The target is the small subunit of acetolactate synthase, or the part of it given here: MKRIITAIVYNHAGVLNRIISVLNRRQFNIESITVGEAEKDISHMTIVIQIENLAEAEQVIKQIHKQIEVLKASDITEEPHIERELALIKIHAPPSMRTEIHSLILPFRADIVDVGQKTLTIQVVGTQEKIRACIEILRPYGIKKIARTGITSLKRG

The starting design is a 93-residue minibinder: SRESMAVVAQRGVSIVLILVDGKLTVTLRVEGSHPLEVYREALGDAAVEAIELYREQGIPLTEETKAQISRIFNHVFPRAVRRAERRARRRRH

Co-folded model of the target and the binder:
Amino acid sequence: MKRIITAIVYNHAGVLNRIISVLNRRQFNIESITVGEAEKDISHMTIVIQIENLAEAEQVIKQIHKQIEVLKASDITEEPHIERELALIKIHAPPSMRTEIHSLILPFRADIVDVGQKTLTIQVVGTQEKIRACIEILRPYGIKKIARTGITSLKRG
Amino acid sequence: SRESMAVVAQRGVSIVLILVDGKLTVTLRVEGSHPLEVYREALGDAAVEAIELYREQGIPLTEETKAQISRIFNHVFPRAVRRAERRARRRRH
Repeated sequence: MKRIITAIVYNHAGVLNRIISVLNRRQFNIESITVGEAEKDISHMTIVIQIENLAEAEQVIKQIHKQIEVLKASDITEEPHIERELALIKIHAPPSMRTEIHSLILPFRADIVDVGQKTLTIQVVGTQEKIRACIEILRPYGIKKIARTGITSLKRG
Repeated sequence: SRESMAVVAQRGVSIVLILVDGKLTVTLRVEGSHPLEVYREALGDAAVEAIELYREQGIPLTEETKAQISRIFNHVFPRAVRRAERRARRRRH
């Protein structure tokens, strides 16, 4: 089962490397970890893991909290929350195809953020399901590159 | 706003870097299980790419910027700086 864990951390001493090491050493199945600065010296992490049972979820939180840099860690999976992921999708798109492509991405509220000679790069922001659907609609043109941030997540309210 | 990205990928471990208006987001994505050295090598490569992203956006590599990147990458950052410096010298030739 998938768990979404948020952590507020002091951003020092290679915090990402430390969290990876802790999780890897205990053989937790890491799907993604997204980290970014929330304010000076404070970072927000969204950690997505696969677990076999809820006892593992409690263990993951316990191990993360043992790190001195961790101010707060919460499993928000079952709580009302917002999750967003950004994807950049580069496709084969010669000029003759661009009007069609623009029409296809409009329902996703996606943007064209780069125009090459025979390529377009499309930005889409949303849930993992929305991004997956957008990728599949664009796949027939030929996917050249995909970069996905993984989710970032906050509790609602 | 200025947006740029880099991707480092090694054997089912990938690191996505997105720099938006001087703010760096780092994402680790993993398929399968890997020895720790695979992650550390990917982080080392990602630290080099992070430095290059800042340079591409014309953002000076100040002590604050270096410290910000170093806090994420720690053990690999001094090597990443040396690698980026070697790349810069090669581009002059």

The site combines an exposed strand with a neighbouring helix. The binder's third strand pairs with the target's backbone at Glu31, Ile33 and Val35, while its first helix rests against target Asn17, Ile20, Ser21 and Asn24. Its second helix reaches the target loop around Gly14, and its first two strands meet target Leu88 and the stretch from Ala147 to Thr149.

All structures here are predicted, and every verdict on binding is computed from them rather than measured. Each mutant makes one swap in the binder and is compared with the running best, which at first is the starting design.

Problem: Leu43, in the binder's first helix, lies against target Asn17 and Ile20. What does Leu43Val do?

Solution: The mutant ranks lower, and the model cannot place it reliably on the target. Valine is shorter than leucine and less comfortable in a helix, so it may both fall short of the target and unsettle its own backbone.

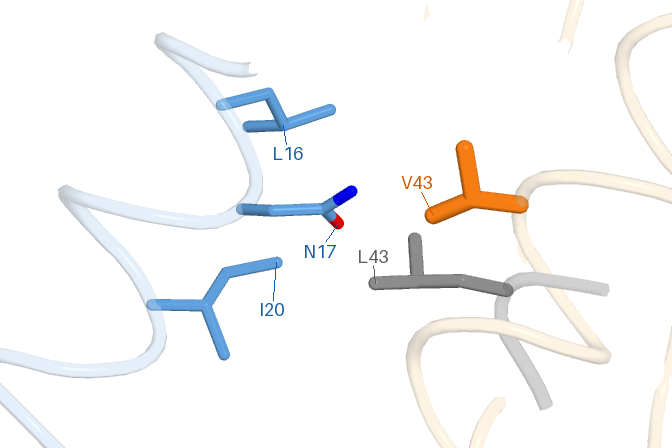
Leu43Val, with the old side chain in gray, the new one in orange, and target Leu16, Asn17 and Ile20 in blue. Throughout, dashed lines are the polar contacts of just the one model drawn; the text goes by what most predictions agree on, which may be fewer bonds.

Problem: Leu28, in the binder's pairing strand, touches target Ile20 and Ile33 and shares a backbone hydrogen bond with the latter. How does Leu28Ser fare?

Solution: Predicted affinity falls sharply, and no dependable binding geometry emerges. A small polar serine probably cannot cover the two greasy isoleucines as leucine does.

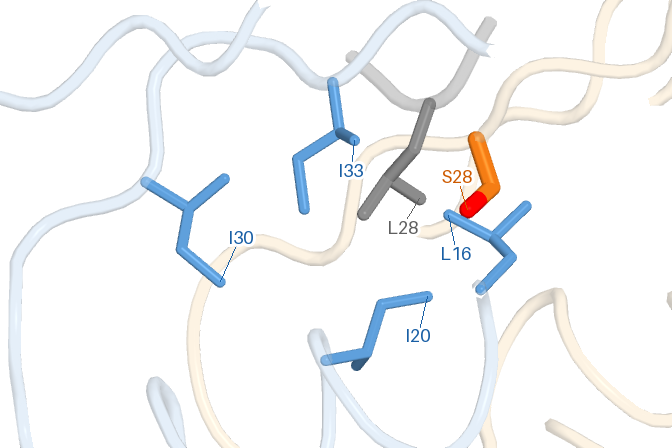
Leu28Ser, overlaid on the earlier design's pose, with target Leu16, Ile20, Ile30 and Ile33.

Problem: Earlier in that strand, binder Leu24 only grazes target Val35, Gly36 and Glu37. Does Leu24Ile make a difference?

Solution: The ranking hardly moves, so leucine stays. Isoleucine finds no steady partner, and elsewhere binder Val7 and Arg71 lose touch with target Ala147 and His12, respectively. A hydrophobic residue of the same size seems an adequate substitute.

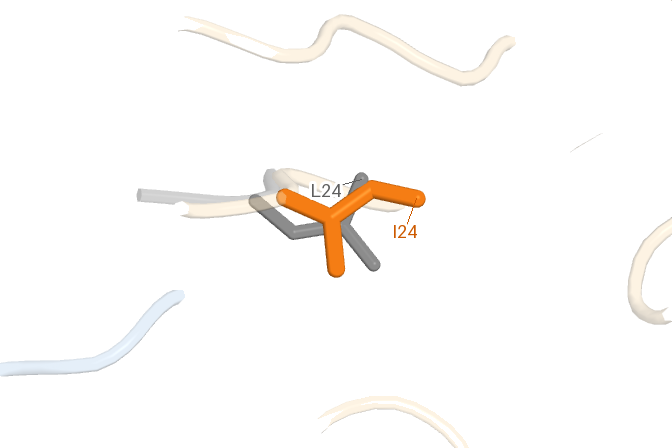
Leu24Ile, with no target residue near enough to be drawn.

Problem: What happens with Leu28Met, which replaces the binder's branched contact with target Ile20 and Ile33 by an unbranched one?

Solution: The swap is predicted to diminish binding, and the binder's placement becomes uncertain. Methionine keeps the hydrophobic character, which may be why it costs less than serine, but its flexible chain probably fits less snugly than leucine.

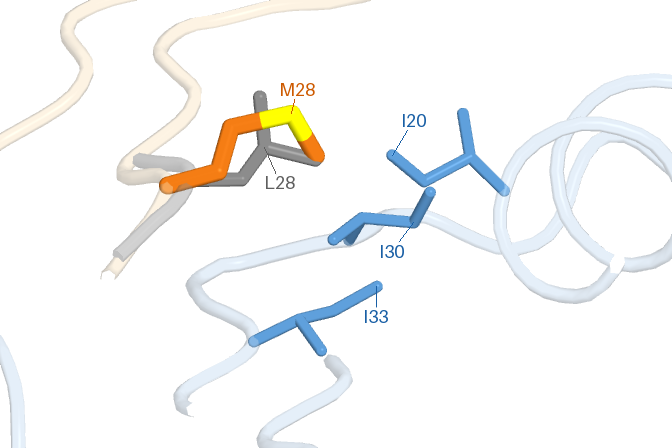
Leu28Met beside target Ile20, Ile30 and Ile33.

Problem: Tyr39, in the binder's first helix, leans on target Ile20 and Asn24. What follows when Tyr39Phe removes its hydroxyl?

Solution: The modelled interface deteriorates, leaving no trustworthy pose to inspect. The hydroxyl may suit the polar surroundings of target Asn24, although the starting model shows no hydrogen bond between them to confirm this.

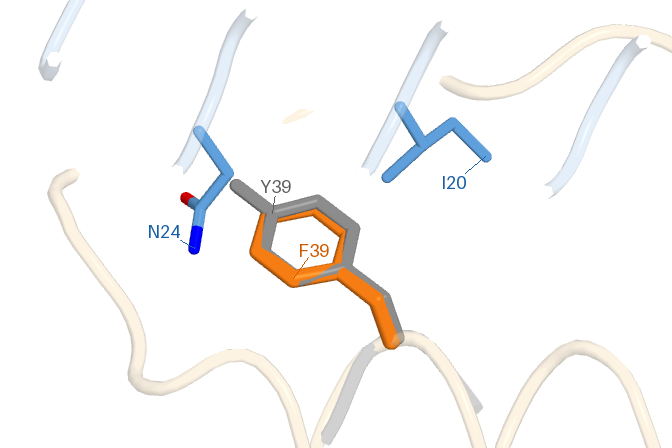
Tyr39Phe next to target Ile20 and Asn24.

Problem: Arg29, on the binder's pairing strand, forms a salt bridge with target Glu85 but also lies against the like-charged target Arg148. How does the charge reversal Arg29Glu play out?

Solution: It ranks far lower, with no convincing placement on the target. Glutamate could in principle attract Arg148, but it would also turn the salt bridge with Glu85 into a repulsion, and that cost may dominate.

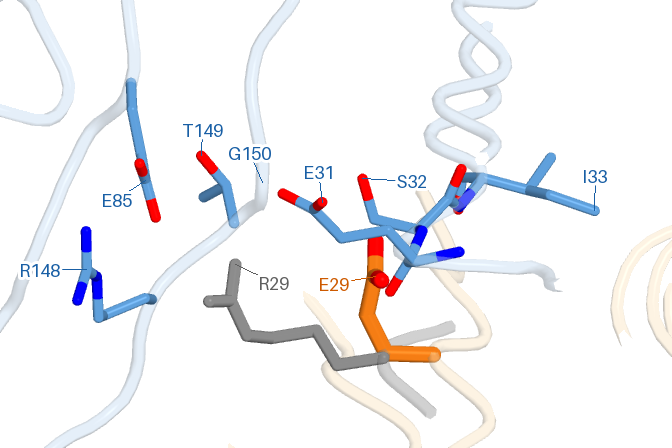
Arg29Glu, superimposed on the earlier pose, among target residues including Glu31, Glu85, Arg148 and Thr149.

Problem: Arg71, in the binder's second helix, touches target Asn11 and His12, bonds through its backbone to target Gly14 and Val15, and forms a salt bridge with target Asp41. What is the effect of Arg71Tyr?

Solution: Predicted affinity falls, and the complex is too uncertain to read contacts from. A neutral, rigid tyrosine cannot replace the charge pairing with Asp41, which is a likely part of the loss.

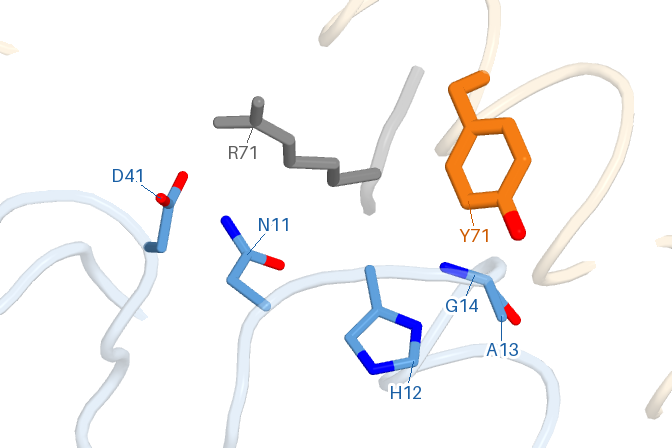
Arg71Tyr, laid onto the earlier pose, with target Asn11, His12, Ala13, Gly14 and Asp41.

Problem: Val7, in the binder's first strand, sits against target Ala147. What comes of lengthening it with Val7Leu?

Solution: Predicted binding is essentially unchanged, and the swap is not kept. Leucine meets target Lys145 instead, while binder Arg71 loses its contact with target His12. Position 7 appears to trade one modest contact for another.

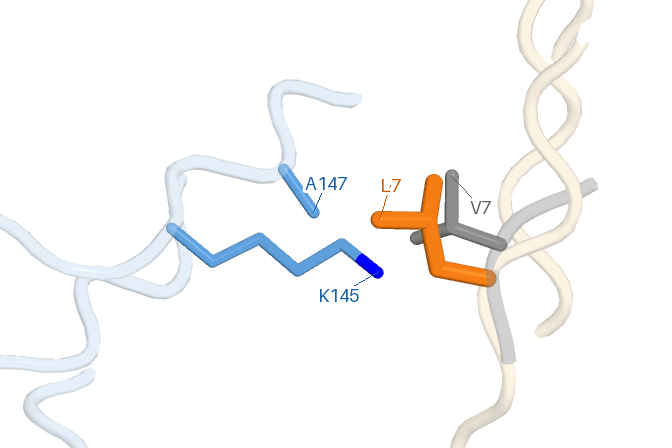
Val7Leu near target Lys145 and Ala147.

Problem: Further along the pairing strand, binder Val30 touches target Ile30 and makes a backbone hydrogen bond to target Glu31. Where does Val30Tyr rank?

Solution: Far lower than the running best. The model settles on no reliable arrangement, perhaps because the large ring crowds the spot where the two backbones need to meet.

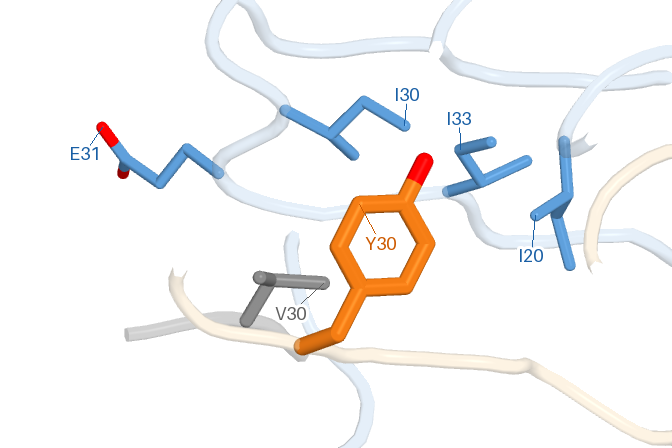
Val30Tyr, overlaid on the earlier pose, with target Ile20, Ile30, Glu31 and Ile33.

Problem: Leu24His puts a polar ring at the binder position that brushes target Val35, Gly36 and Glu37. How does the design respond?

Solution: Predicted affinity drops steeply, and the pose is no longer well defined. Leucine's faint target contacts do not explain this. Since isoleucine is tolerated, the binder may need an aliphatic side chain here to support its own fold.

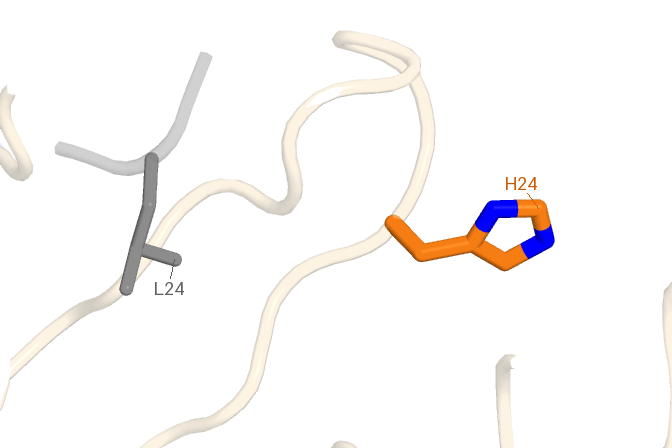
Leu24His, placed on the earlier pose, with no target residue within drawing range.

Problem: Leu28Phe offers target Ile20 and Ile33 an aromatic ring in place of the binder leucine that touches them. What is the result?

Solution: The modelled interface deteriorates badly, with no clear docking left. Phenylalanine is amply hydrophobic, so the trouble is probably its shape: a broad, stiff ring may hold the paired strands apart.

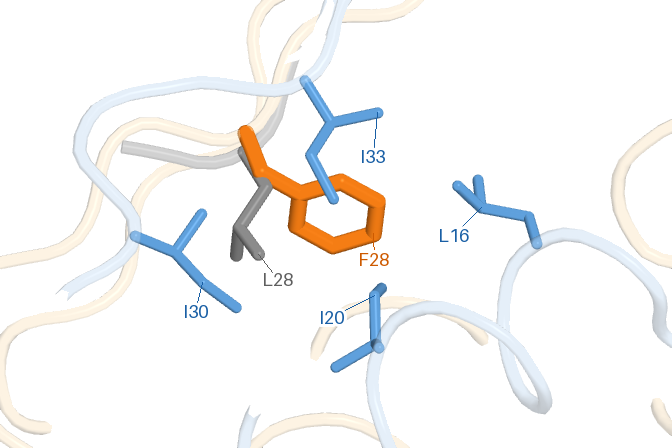
Leu28Phe among target Leu16, Ile20, Ile30 and Ile33.

Problem: Glu3, in the binder's first strand, makes only glancing contact with target Val113 and Gln123. Does Glu3Asp shift the prediction?

Solution: Not appreciably, and glutamate is retained. Aspartate carries the same charge on a shorter side chain and makes no lasting target contact, which suggests there is little at stake on this fringe.

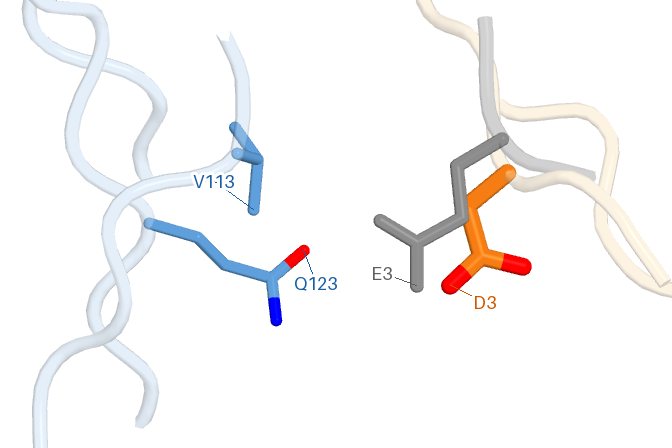
Glu3Asp with target Val113 and Gln123.

Problem: What about Leu28Tyr, which brings a ring with a polar tip to the binder's contact with target Ile20 and Ile33?

Solution: This swap is predicted to diminish binding greatly, and it yields no credible pose. Tyrosine likely shares phenylalanine's difficulty with bulk, and its hydroxyl would be costly to bury among hydrophobic residues. The starting design remains the running best.

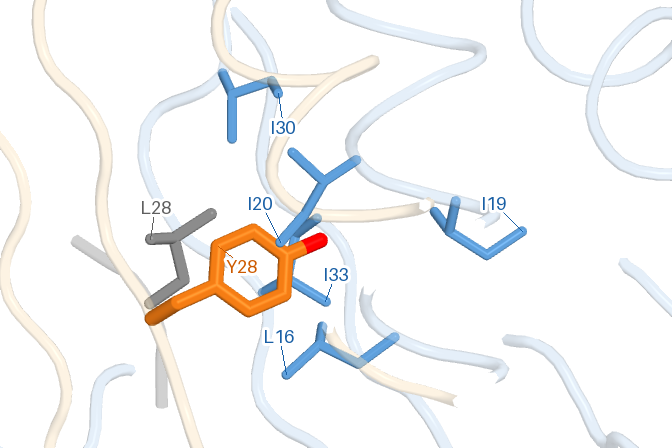
Leu28Tyr, superimposed on the earlier pose, with target Leu16, Ile19, Ile20, Ile30 and Ile33.

Problem: Asn74, in a loop after the binder's second helix, rests against target Ala13 and Gly14. What does a negative charge, introduced by Asn74Asp, do here?

Solution: Predicted affinity rises, and this mutant becomes the running best. Aspartate keeps only the contact with Ala13, so packing does not account for the gain. One possibility is that its charge suits the nearby beginning of the target helix, where backbone amides create a partial positive charge.

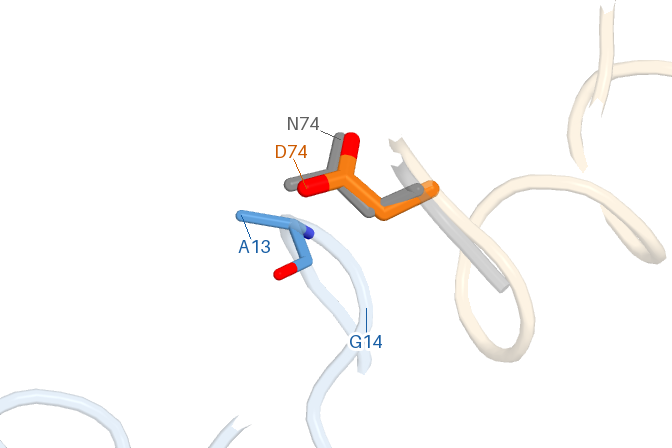
Asn74Asp beside target Ala13 and Gly14.

Problem: With Asp74 in place, Val30Ser changes the binder residue that touches target Ile30 and pairs with the backbone of target Glu31. How does it compare?

Solution: The modelled interface improves greatly, and the swap is carried forward. Serine keeps the backbone bond but gives up the packing against Ile30. Elsewhere, binder His34 gains a backbone hydrogen bond to target Asn24, binder Leu36 settles against that same residue, and binder Thr27 reaches target Gly150. Binder Leu28 and Arg71 lose their packing against target Ile33 and Asn11, respectively. A small polar side chain seems to let the binder seat itself differently.

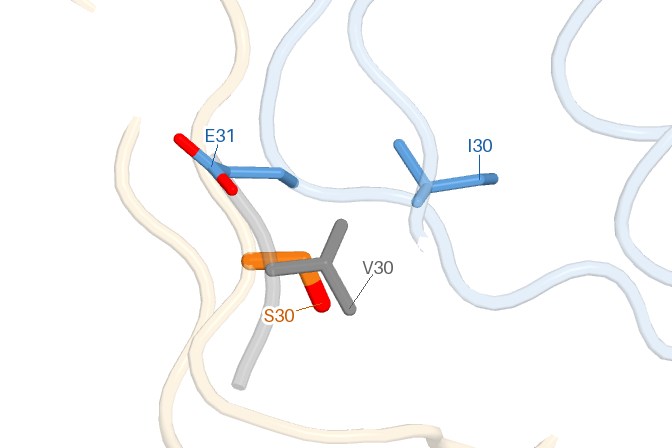
Val30Ser next to target Ile30 and Glu31.

Problem: Binder Ser30 now holds target Glu31 through a backbone hydrogen bond. What happens when Ser30Ala takes away the hydroxyl?

Solution: The mutant ranks lower, so serine stays. The bond to Glu31 survives and binder Arg71 regains target Asn11, but binder Leu28 parts from target Ile20, and binder Ile72 loses a backbone bond to target Val15. Small size is apparently only part of serine's advantage. Its polarity may matter too, though no bond from the hydroxyl to the target is seen.

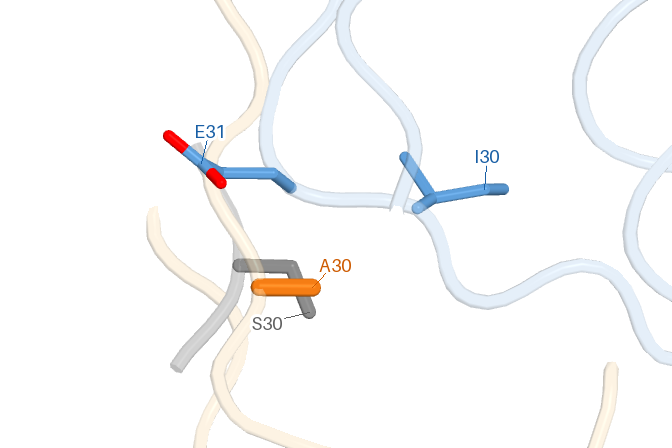
Ser30Ala with target Ile30 and Glu31.

Problem: Thr27, on the binder's pairing strand, hydrogen-bonds to target Thr34 and the backbone of target Thr149, and touches both along with target Gly150. What does removing a methyl group with Thr27Ser do?

Solution: It is predicted to boost binding, giving a new running best. Serine keeps the bond to Thr34, while its backbone partner shifts from Thr149 to Gly150. Binder Arg29 gains contact with target Thr149 but loses its salt bridge to target Glu85, and binder Val16 and Ile18 leave target Arg148 and Thr149, respectively. The slimmer side chain may let the hydroxyl find a better angle, enough to outweigh those losses.

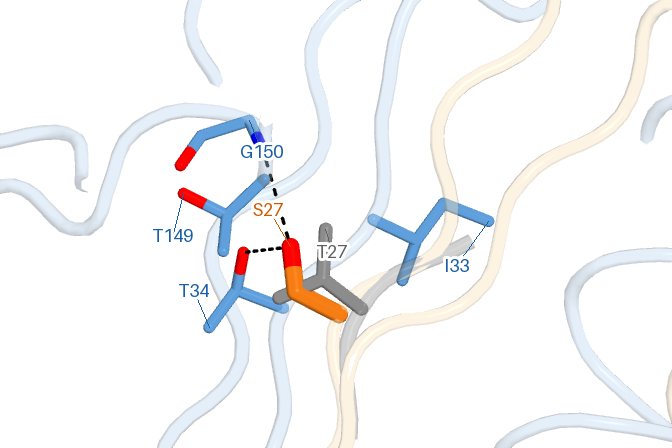
Thr27Ser among target Ile33, Thr34, Thr149 and Gly150.

Problem: Ser33, in the loop after the binder's pairing strand, just skims target Asn29. Does adding a methyl group with Ser33Thr matter?

Solution: The two designs rank about level, and the running best stands. Threonine lightly brushes target Asn24, Phe28 and Asn29, probably burying too little surface to count.

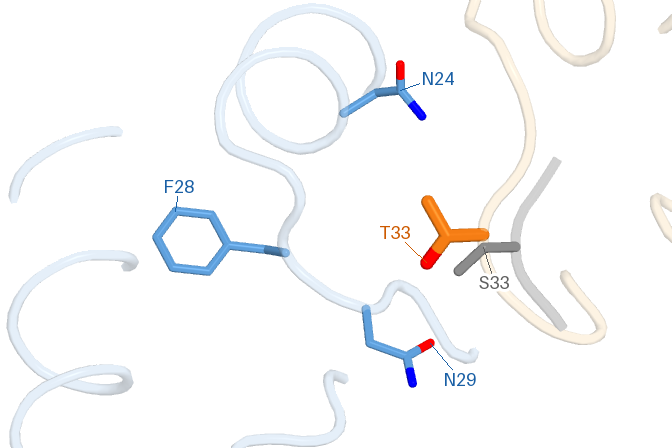
Ser33Thr near target Asn24, Phe28 and Asn29.

The best design overall is Thr27Ser + Val30Ser + Asn74Asp, which ranks far higher than the start and has a confidently predicted interface. Its sequence is: SRESMAVVAQRGVSIVLILVDGKLTVSLRSEGSHPLEVYREALGDAAVEAIELYREQGIPLTEETKAQISRIFDHVFPRAVRRAERRARRRRH

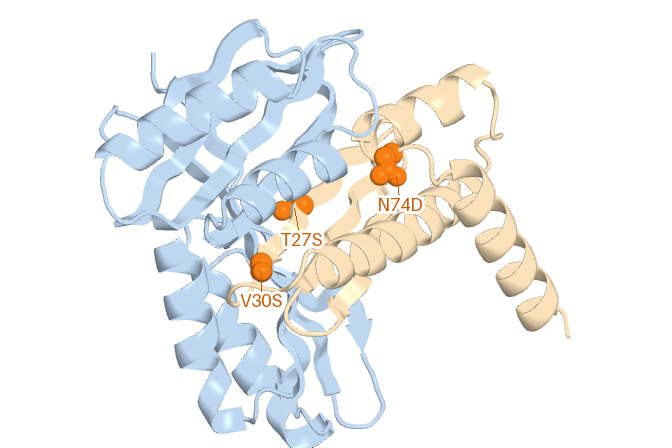
The final complex, with the target in pale blue, the binder in pale orange, and the side chains changed by Thr27Ser + Val30Ser + Asn74Asp as orange spheres.

For this target, the predictions favor a binder whose residues 26 to 30 pair backbone to backbone with target Glu31, Ile33 and Val35. Serine is preferred at binder position 27, where it bonds to target Thr34 and Gly150, and at position 30, where it outranks valine and alanine and where tyrosine is very costly. Binder position 28 favors leucine over every alternative tried, even though its clear contact in the final model is through the backbone.

Around that strand, binder Leu36, Tyr39 and Leu43 cover the target helix, with the tyrosine hydroxyl and the full length of Leu43 both preferred. Near the start of that helix, the models favor binder Arg71, paired with target Asp41, and an aspartate at binder position 74. Conservative swaps at binder positions 3, 7, 24 and 33 change little. What the predictions advise against in the binder is aromatic bulk at 28 or 30, serine or methionine at 28, histidine at 24, glutamate at 29, and tyrosine in place of the positive charge at 71.